The target is EthD, a protein of ethyl tert-butyl ether degradation, with this sequence: MITRYALFEGKVKDGHTEAFRKAVIERILPKWKQFPHATDVRISFAESRDEGAPELSMILAINYPDLEAVEEALASPVRAEARAATEAVLAEFFEGRIHHHVMSASEFKL

The starting design is a 71-residue minibinder: NNSNRVLSPEEEQALIERVRPRFAEVFKALGGFESEADAYQQFAIMVRSRGGAGISEERVRAHFREAYAAQ

Predicted complex (target, then binder):
């Protein structure tokens, strides 16, 4: 299993946390769900961090069966559509940058 | 098959010769990438998905620069 992470390093503008989270779910998530071959989407919003840790306001995780699936997803028109929706929301609510990490993943149920 | 096996120079060249046309095809289909970093990520995924996990990041970046410059 492969997970592609988008790490939103930066801050949600003061007083806008609820509006930001709502906008992500209502305006961006529909596009993130459209990536070809995606099997799962997880959105994590910041609650706390260790002293000195990078400030990550949000983490997106999208799971794929393998690297070929990721390659095909990122070569699709959905890439530009999801980026456009993301940029629109970030312009209103967020100051920072996005980092992407593609990682081998295993999942274990307790 | 992710063994991180070190490829011979001939095996690496053959892999890159398969990646370059696919990279050019995707570049054309998307009308380019939003940044060089985004383009590199795509290229690196293409290399790894074709058995190139054993190629060093330094060499992957060198191959990427050639492929990207050709666009």
């Amino acid at each position: 299993m492969i997970t592609r992470y988008a790490l939103f390093e930066g801050k949600v503008k003061d007083g806008h946390t609820e509006a930001f989270r709502k906008a992500v779910i209502e305006r961006i998530l529909p596009k993130w769900k459209q990536f070809p071959h995606a099997t799962d989407v997880r959105i994590s919003f910041a609650e706390s961090r260790d002293e000195g840790a990078p400030e990550l306001s949000m983490i997106l995780a999208i799971n794929y069966p393998d690297l070929e699936a990721v390659e095909e997803a990122l070569a699709s028109p959905v890439r530009a559509e999801a980026r456009a929706a993301t940029e629109a929301v970030l312009a209103e609510f967020f100051e920072g940058r996005i980092h992407h990490h593609v990682m081998s993943a295993s999942e274990f149920k307790l | 098959n992710n063994s991180n096996r070190v490829l011979s120079p001939e095996e690496e060249q053959a892999l890159i010769e398969r990646v370059r046309p696919r990279f050019a095809e995707v570049f054309k289909a998307l009308g380019g990438f939003e940044s060089e970093a985004d383009a590199y990520q795509q290229f690196a995924i293409m290399v790894r998905s074709r058995g190139g996990a054993g190629i060093s990041e330094e060499r992957v970046r060198a191959h990427f620069r050639e492929a990207y410059a050709a666009q």

The site on EthD lies mostly on helices. It combines nonpolar residues, including Leu67, Leu74 and Ala75, with charged ones such as Glu71, Arg79, Arg83 and Glu87, while the target's strands contribute Arg4, His100 and Val102. The binder meets this surface with its first two helices and the loop between them. All structures and outcomes here come from computation, not from experiment. Each trial makes one substitution in the best design so far and is compared with that design.

What does tyrosine in place of Ile45, in the binder's second helix, do to binding?

Result: It greatly impairs predicted binding. Ile45 rests against the target's Glu71, and with tyrosine the binder cannot be placed reliably. The ring may be too bulky, but there are no new contacts to judge by.

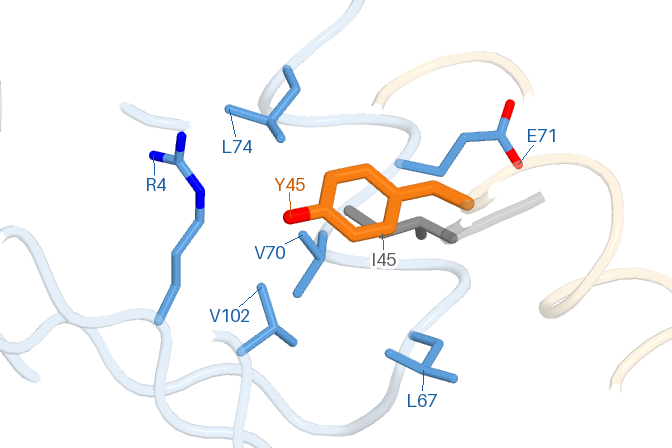
Tyrosine (orange) in place of Ile45 (gray), with target residues in blue, including Leu67, Val70, Glu71 and Leu74. Each close-up shows one of several predicted models, with close polar atoms joined by dashes; the discussion ignores those that don't recur across predictions.

Is tryptophan in place of Gln41, in the second helix, an improvement?

Result: No, it is a predicted regression. Tryptophan lies against the target's Arg4, Leu74 and Val102, but this packing apparently fails to make up for glutamine's lost hydrogen bond to Arg4.

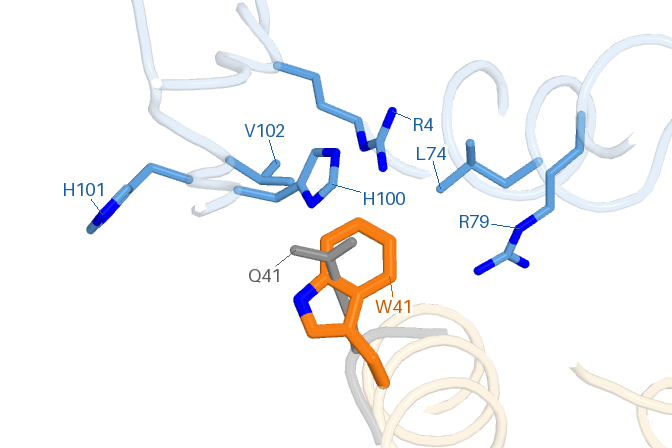
Tryptophan in place of Gln41, with the target's Arg4, Leu74 and Val102.

Is arginine in place of Gln42, in the second helix, better, worse or a tie?

Result: A predicted tie. Glutamine hydrogen-bonds to the target's Arg79 and the backbone of Glu71. Arginine instead touches the target's Leu74 and bonds to its backbone, while bringing positive charge near Arg79. The binder's Ser49 gains a hydrogen bond to Glu71, and its Phe33 loses contact with Arg79. Gains and losses seem to cancel, and glutamine stays.

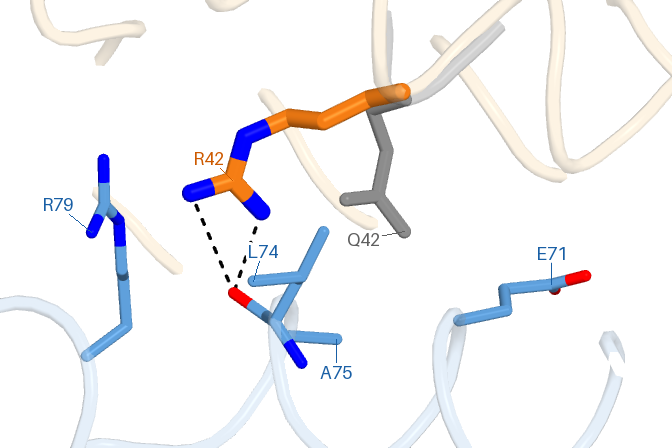
Arginine in place of Gln42, with the target's Glu71, Leu74, Ala75 and Arg79.

Does isoleucine in place of Gln42 improve complementarity at the interface?

Result: Yes, predicted binding improves, and isoleucine is carried forward. It trades glutamine's hydrogen bonds for contact with the target's Leu74 and Ala75, a nonpolar patch that probably suits it. The binder's Phe33 again leaves the target's Arg79, but the binder's Asp38 now settles against that arginine, adding a salt bridge and a backbone hydrogen bond.

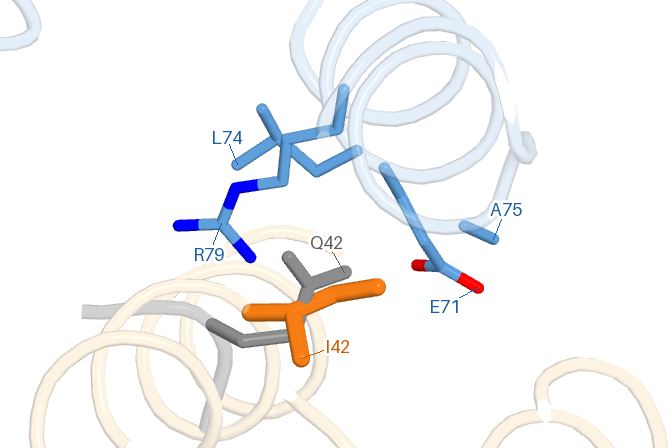
Isoleucine in place of Gln42, with the target's Glu71, Leu74, Ala75 and Arg79.

Would isoleucine in place of Gln41 mature affinity?

Result: No, it sharply erodes predicted affinity. In the best design so far, Gln41 hydrogen-bonds to the target's Arg4 and Arg79. Isoleucine cannot do so and only grazes Leu74 and Arg79, which likely leaves the loss uncompensated.

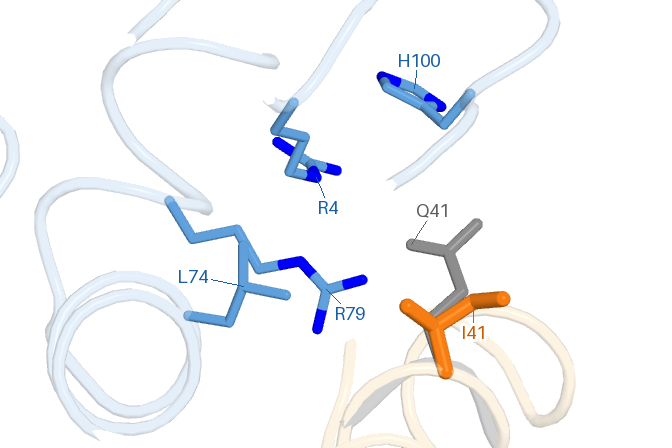
Isoleucine in place of Gln41, with the target's Arg4, Leu74, Arg79 and His100.

How does alanine in place of Arg50, in the second helix, affect binding?

Result: It severely impairs modelled binding. The salt bridge to the target's Glu71 disappears, and alanine makes no lasting contact. The binder's Ser49 also loses its hold on the target's Leu67 and Glu71, suggesting that Arg50 anchors this end of the helix.

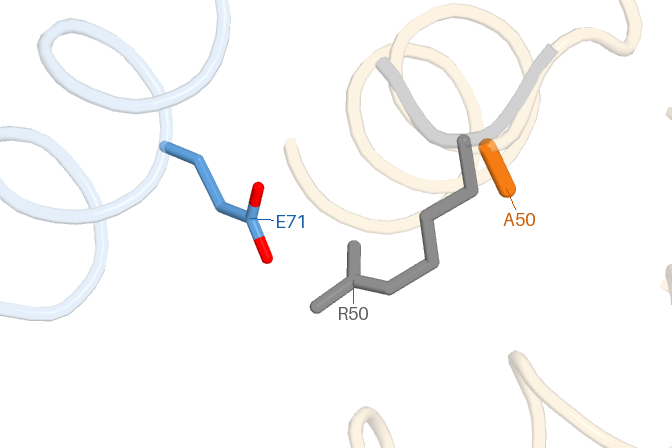
Alanine in place of Arg50, with the target's Glu71.

Does aspartate in place of Glu34, in the binder's loop, represent an improvement?

Result: No, predicted binding is about the same, so glutamate stays. The shorter acid loses contact with the target's Ala80 but keeps the packing and salt bridge with Arg83, which appears sufficient.

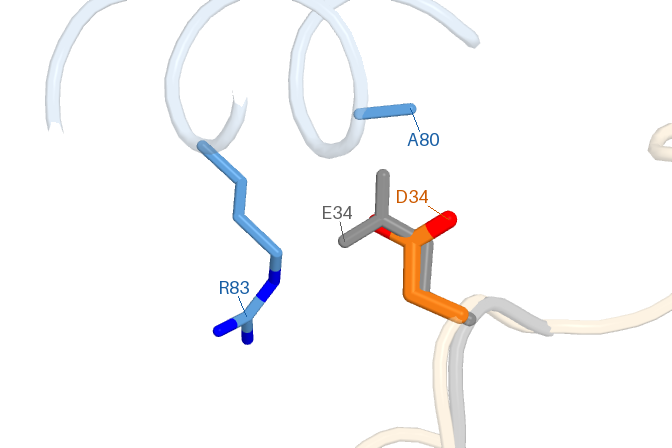
Aspartate in place of Glu34, with the target's Ala80 and Arg83.

Does lysine in place of Glu34 come out better, worse or tied?

Result: Tied in the prediction, and lysine is not adopted. It gives up the target's Ala80 and Arg83 and pairs with the target's Glu87, so one salt bridge seems to stand in for another.

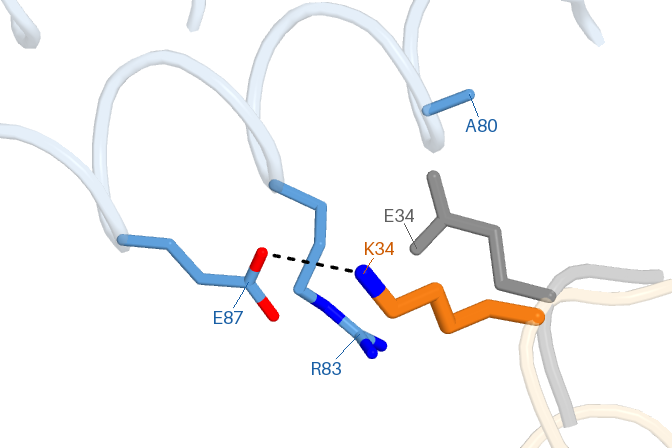
Lysine in place of Glu34, with the target's Ala80, Arg83 and Glu87.

Does lysine in place of Ile45 improve the fit to the target?

Result: No, predicted binding is far worse. Ile45 lies against the target's acidic Glu71, yet a positive charge here yields no dependable model of the complex. Together with the tyrosine trial, this suggests a need for a compact nonpolar side chain.

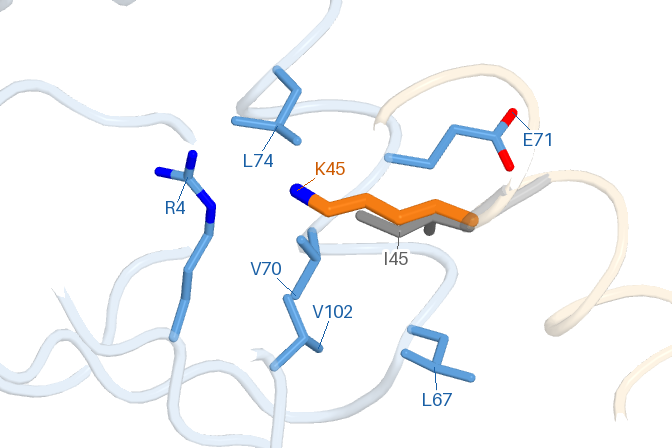
Lysine in place of Ile45, overlaid on the earlier design's pose, with the target's Arg4, Leu67, Glu71 and Leu74.

Would methionine in place of Arg48, in the second helix, count as affinity maturation?

Result: No, computed affinity stays essentially flat, and arginine remains. Either side chain only brushes the target's Leu67, so there is probably little to gain or lose.

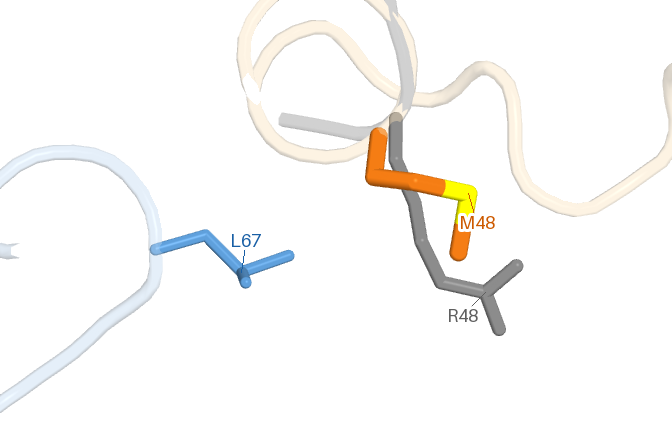
Methionine in place of Arg48, with the target's Leu67.

What happens to binding with valine in place of Ile42?

Result: It is predicted to weaken. Valine, one carbon smaller, still meets the target's Leu74 but no longer reaches Ala75. Covering both appears to matter, and isoleucine stays.

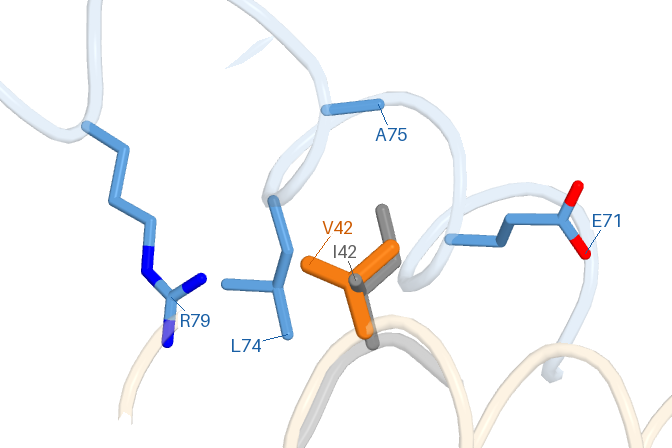
Valine in place of Ile42, with the target's Glu71, Leu74, Ala75 and Arg79.

Is asparagine in place of Asp38, in the second helix, an improvement?

Result: No, modelled binding regresses. Asparagine keeps the packing and backbone hydrogen bond with the target's Arg79 but loses the salt bridges to Arg79 and Arg83. Since the two side chains are nearly the same shape, charge is the likely cause.

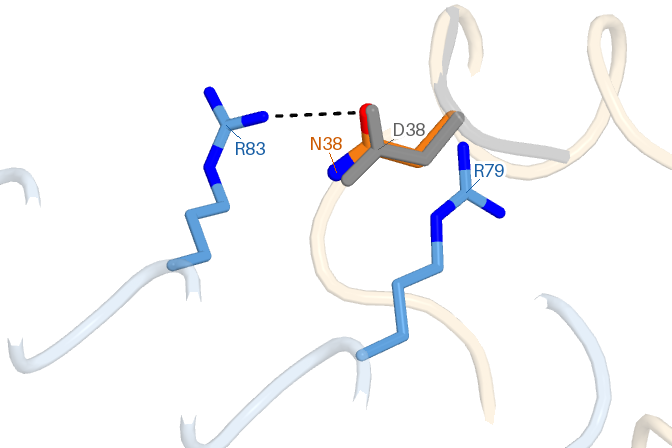
Asparagine in place of Asp38, with the target's Arg79 and Arg83.

Is tyrosine in place of Glu34 better, worse or a tie?

Result: Better in the prediction, and tyrosine joins the best design so far. It still lies against the target's Arg83, without glutamate's salt bridge or its contact with Ala80. An aromatic ring can stack favorably on arginine, though the contacts alone do not explain the gain.

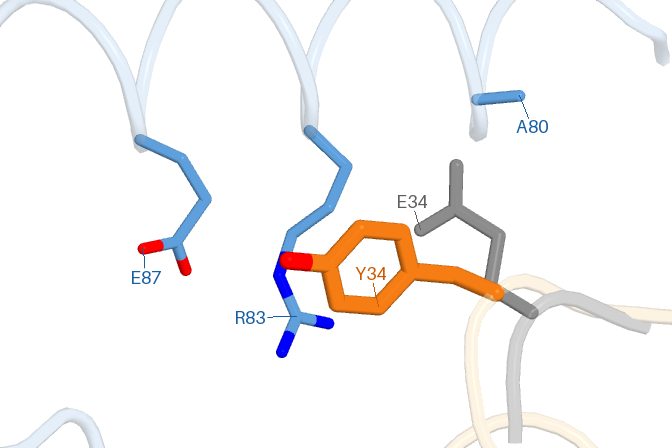
Tyrosine in place of Glu34, with the target's Ala80, Arg83 and Glu87.

Does glutamate in place of Gln41 improve complementarity?

Result: Yes, computed binding improves, and glutamate is kept. The hydrogen bonds to the target's Arg4 and Arg79 become salt bridges, and the side chain also nestles against Leu74 and His100. An acid of glutamine's length seems well matched to the two arginines.

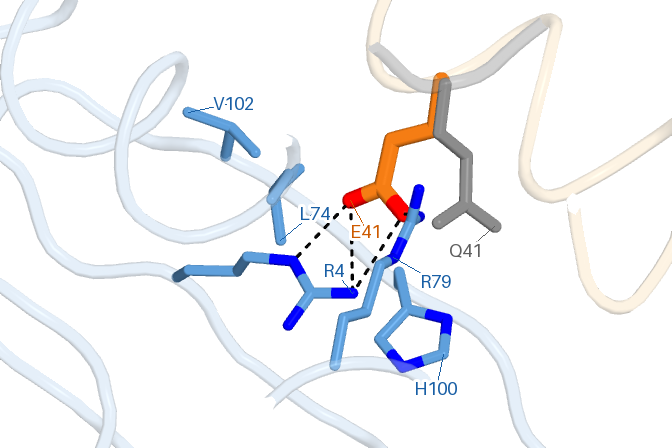
Glutamate in place of Gln41, with the target's Arg4, Leu74, Arg79 and His100.

Would histidine in place of Tyr34 mature affinity?

Result: No, predicted affinity is about level, so tyrosine stays. Histidine also leans on the target's Arg83, suggesting that either ring serves. The binder's Arg48 loses contact with the target's Leu67 at no evident cost.

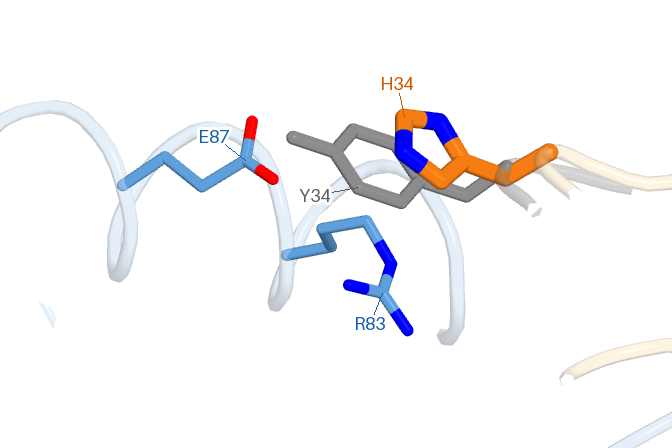
Histidine in place of Tyr34, with the target's Arg83 and Glu87.

What does tyrosine in place of Met46, in the second helix, do to binding?

Result: It greatly impairs predicted binding. Methionine sits against the target's Glu71, whereas the variant has no trustworthy bound arrangement to inspect. A rigid ring may not fit where the flexible chain does.

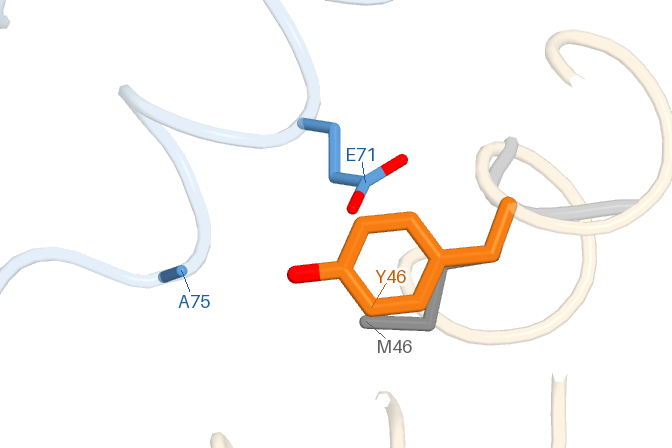
Tyrosine in place of Met46, overlaid on the earlier design's pose, with the target's Glu71 and Ala75.

Does aspartate in place of Glu41 represent an improvement?

Result: No, it is a predicted step back. Aspartate keeps the salt bridges to the target's Arg4 and Arg79 but falls short of Leu74 and His100. A new contact between the binder's Ile45 and the target's Val70 does not compensate, so length appears to matter alongside charge.

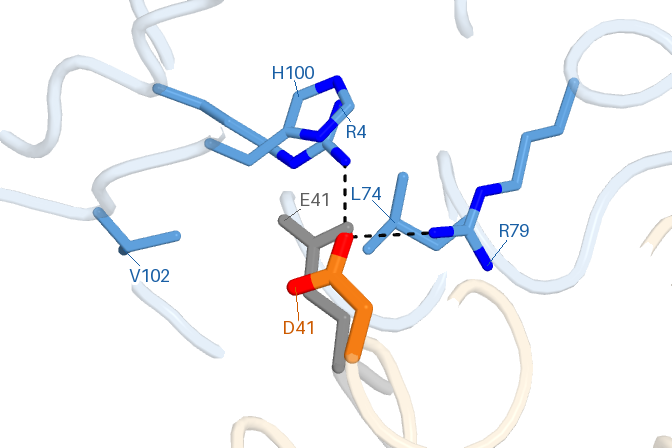
Aspartate in place of Glu41, with the target's Arg4, Leu74, Arg79 and His100.

Is glutamate in place of Val26, in the binder's first helix, better, worse or a tie?

Result: Far worse in the prediction. Both side chains touch the target's Ala75, so the contacts do not show why. One plausible cost is burying a charge against a nonpolar surface.

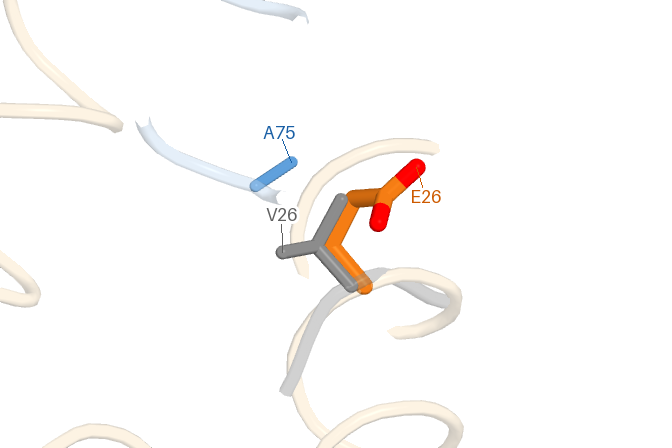
Glutamate in place of Val26, with the target's Ala75.

The best design overall carries tyrosine in place of Glu34, glutamate in place of Gln41 and isoleucine in place of Gln42. Its interface is modelled with confidence, and it is predicted to bind far better than the start. Its sequence is: NNSNRVLSPEEEQALIERVRPRFAEVFKALGGFYSEADAYEIFAIMVRSRGGAGISEERVRAHFREAYAAQ

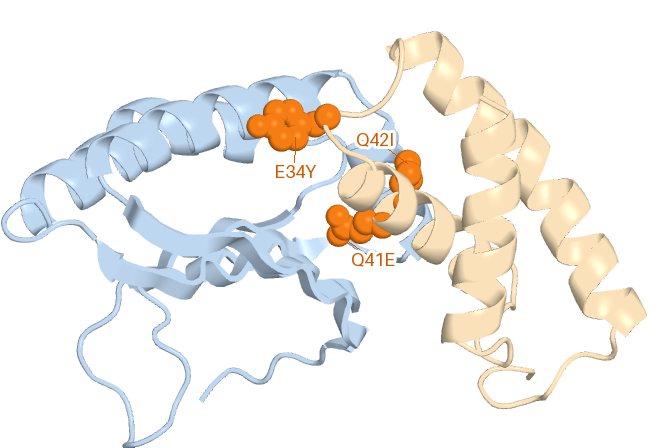
The whole final complex, with the target in pale blue, the binder in pale orange and the side chains that differ from the start as orange spheres.

What does this target want from a binder?

The predictions favor an interface carried mainly by the binder's second helix. Acids at binder positions 38 and 41 meet the target's Arg4, Arg79 and Arg83, with glutamate preferred at 41, apparently for its reach as well as its charge. Position 42 does best with a nonpolar side chain large enough to cover the target's Leu74 and Ala75. Around the target's Glu71, they favor keeping the binder's Ile45 and Met46 for packing and its Arg50 for a salt bridge. In the loop, position 34 tolerates either charge but does better with tyrosine against the target's Arg83, and histidine serves about as well. Position 48 accepts arginine or methionine.

In the binder, the predictions argue against tyrosine at 45 or 46, lysine at 45, glutamate at 26, hydrophobic residues at 41, shorter side chains at 41 or 42, and removing the charge at 38 or 50.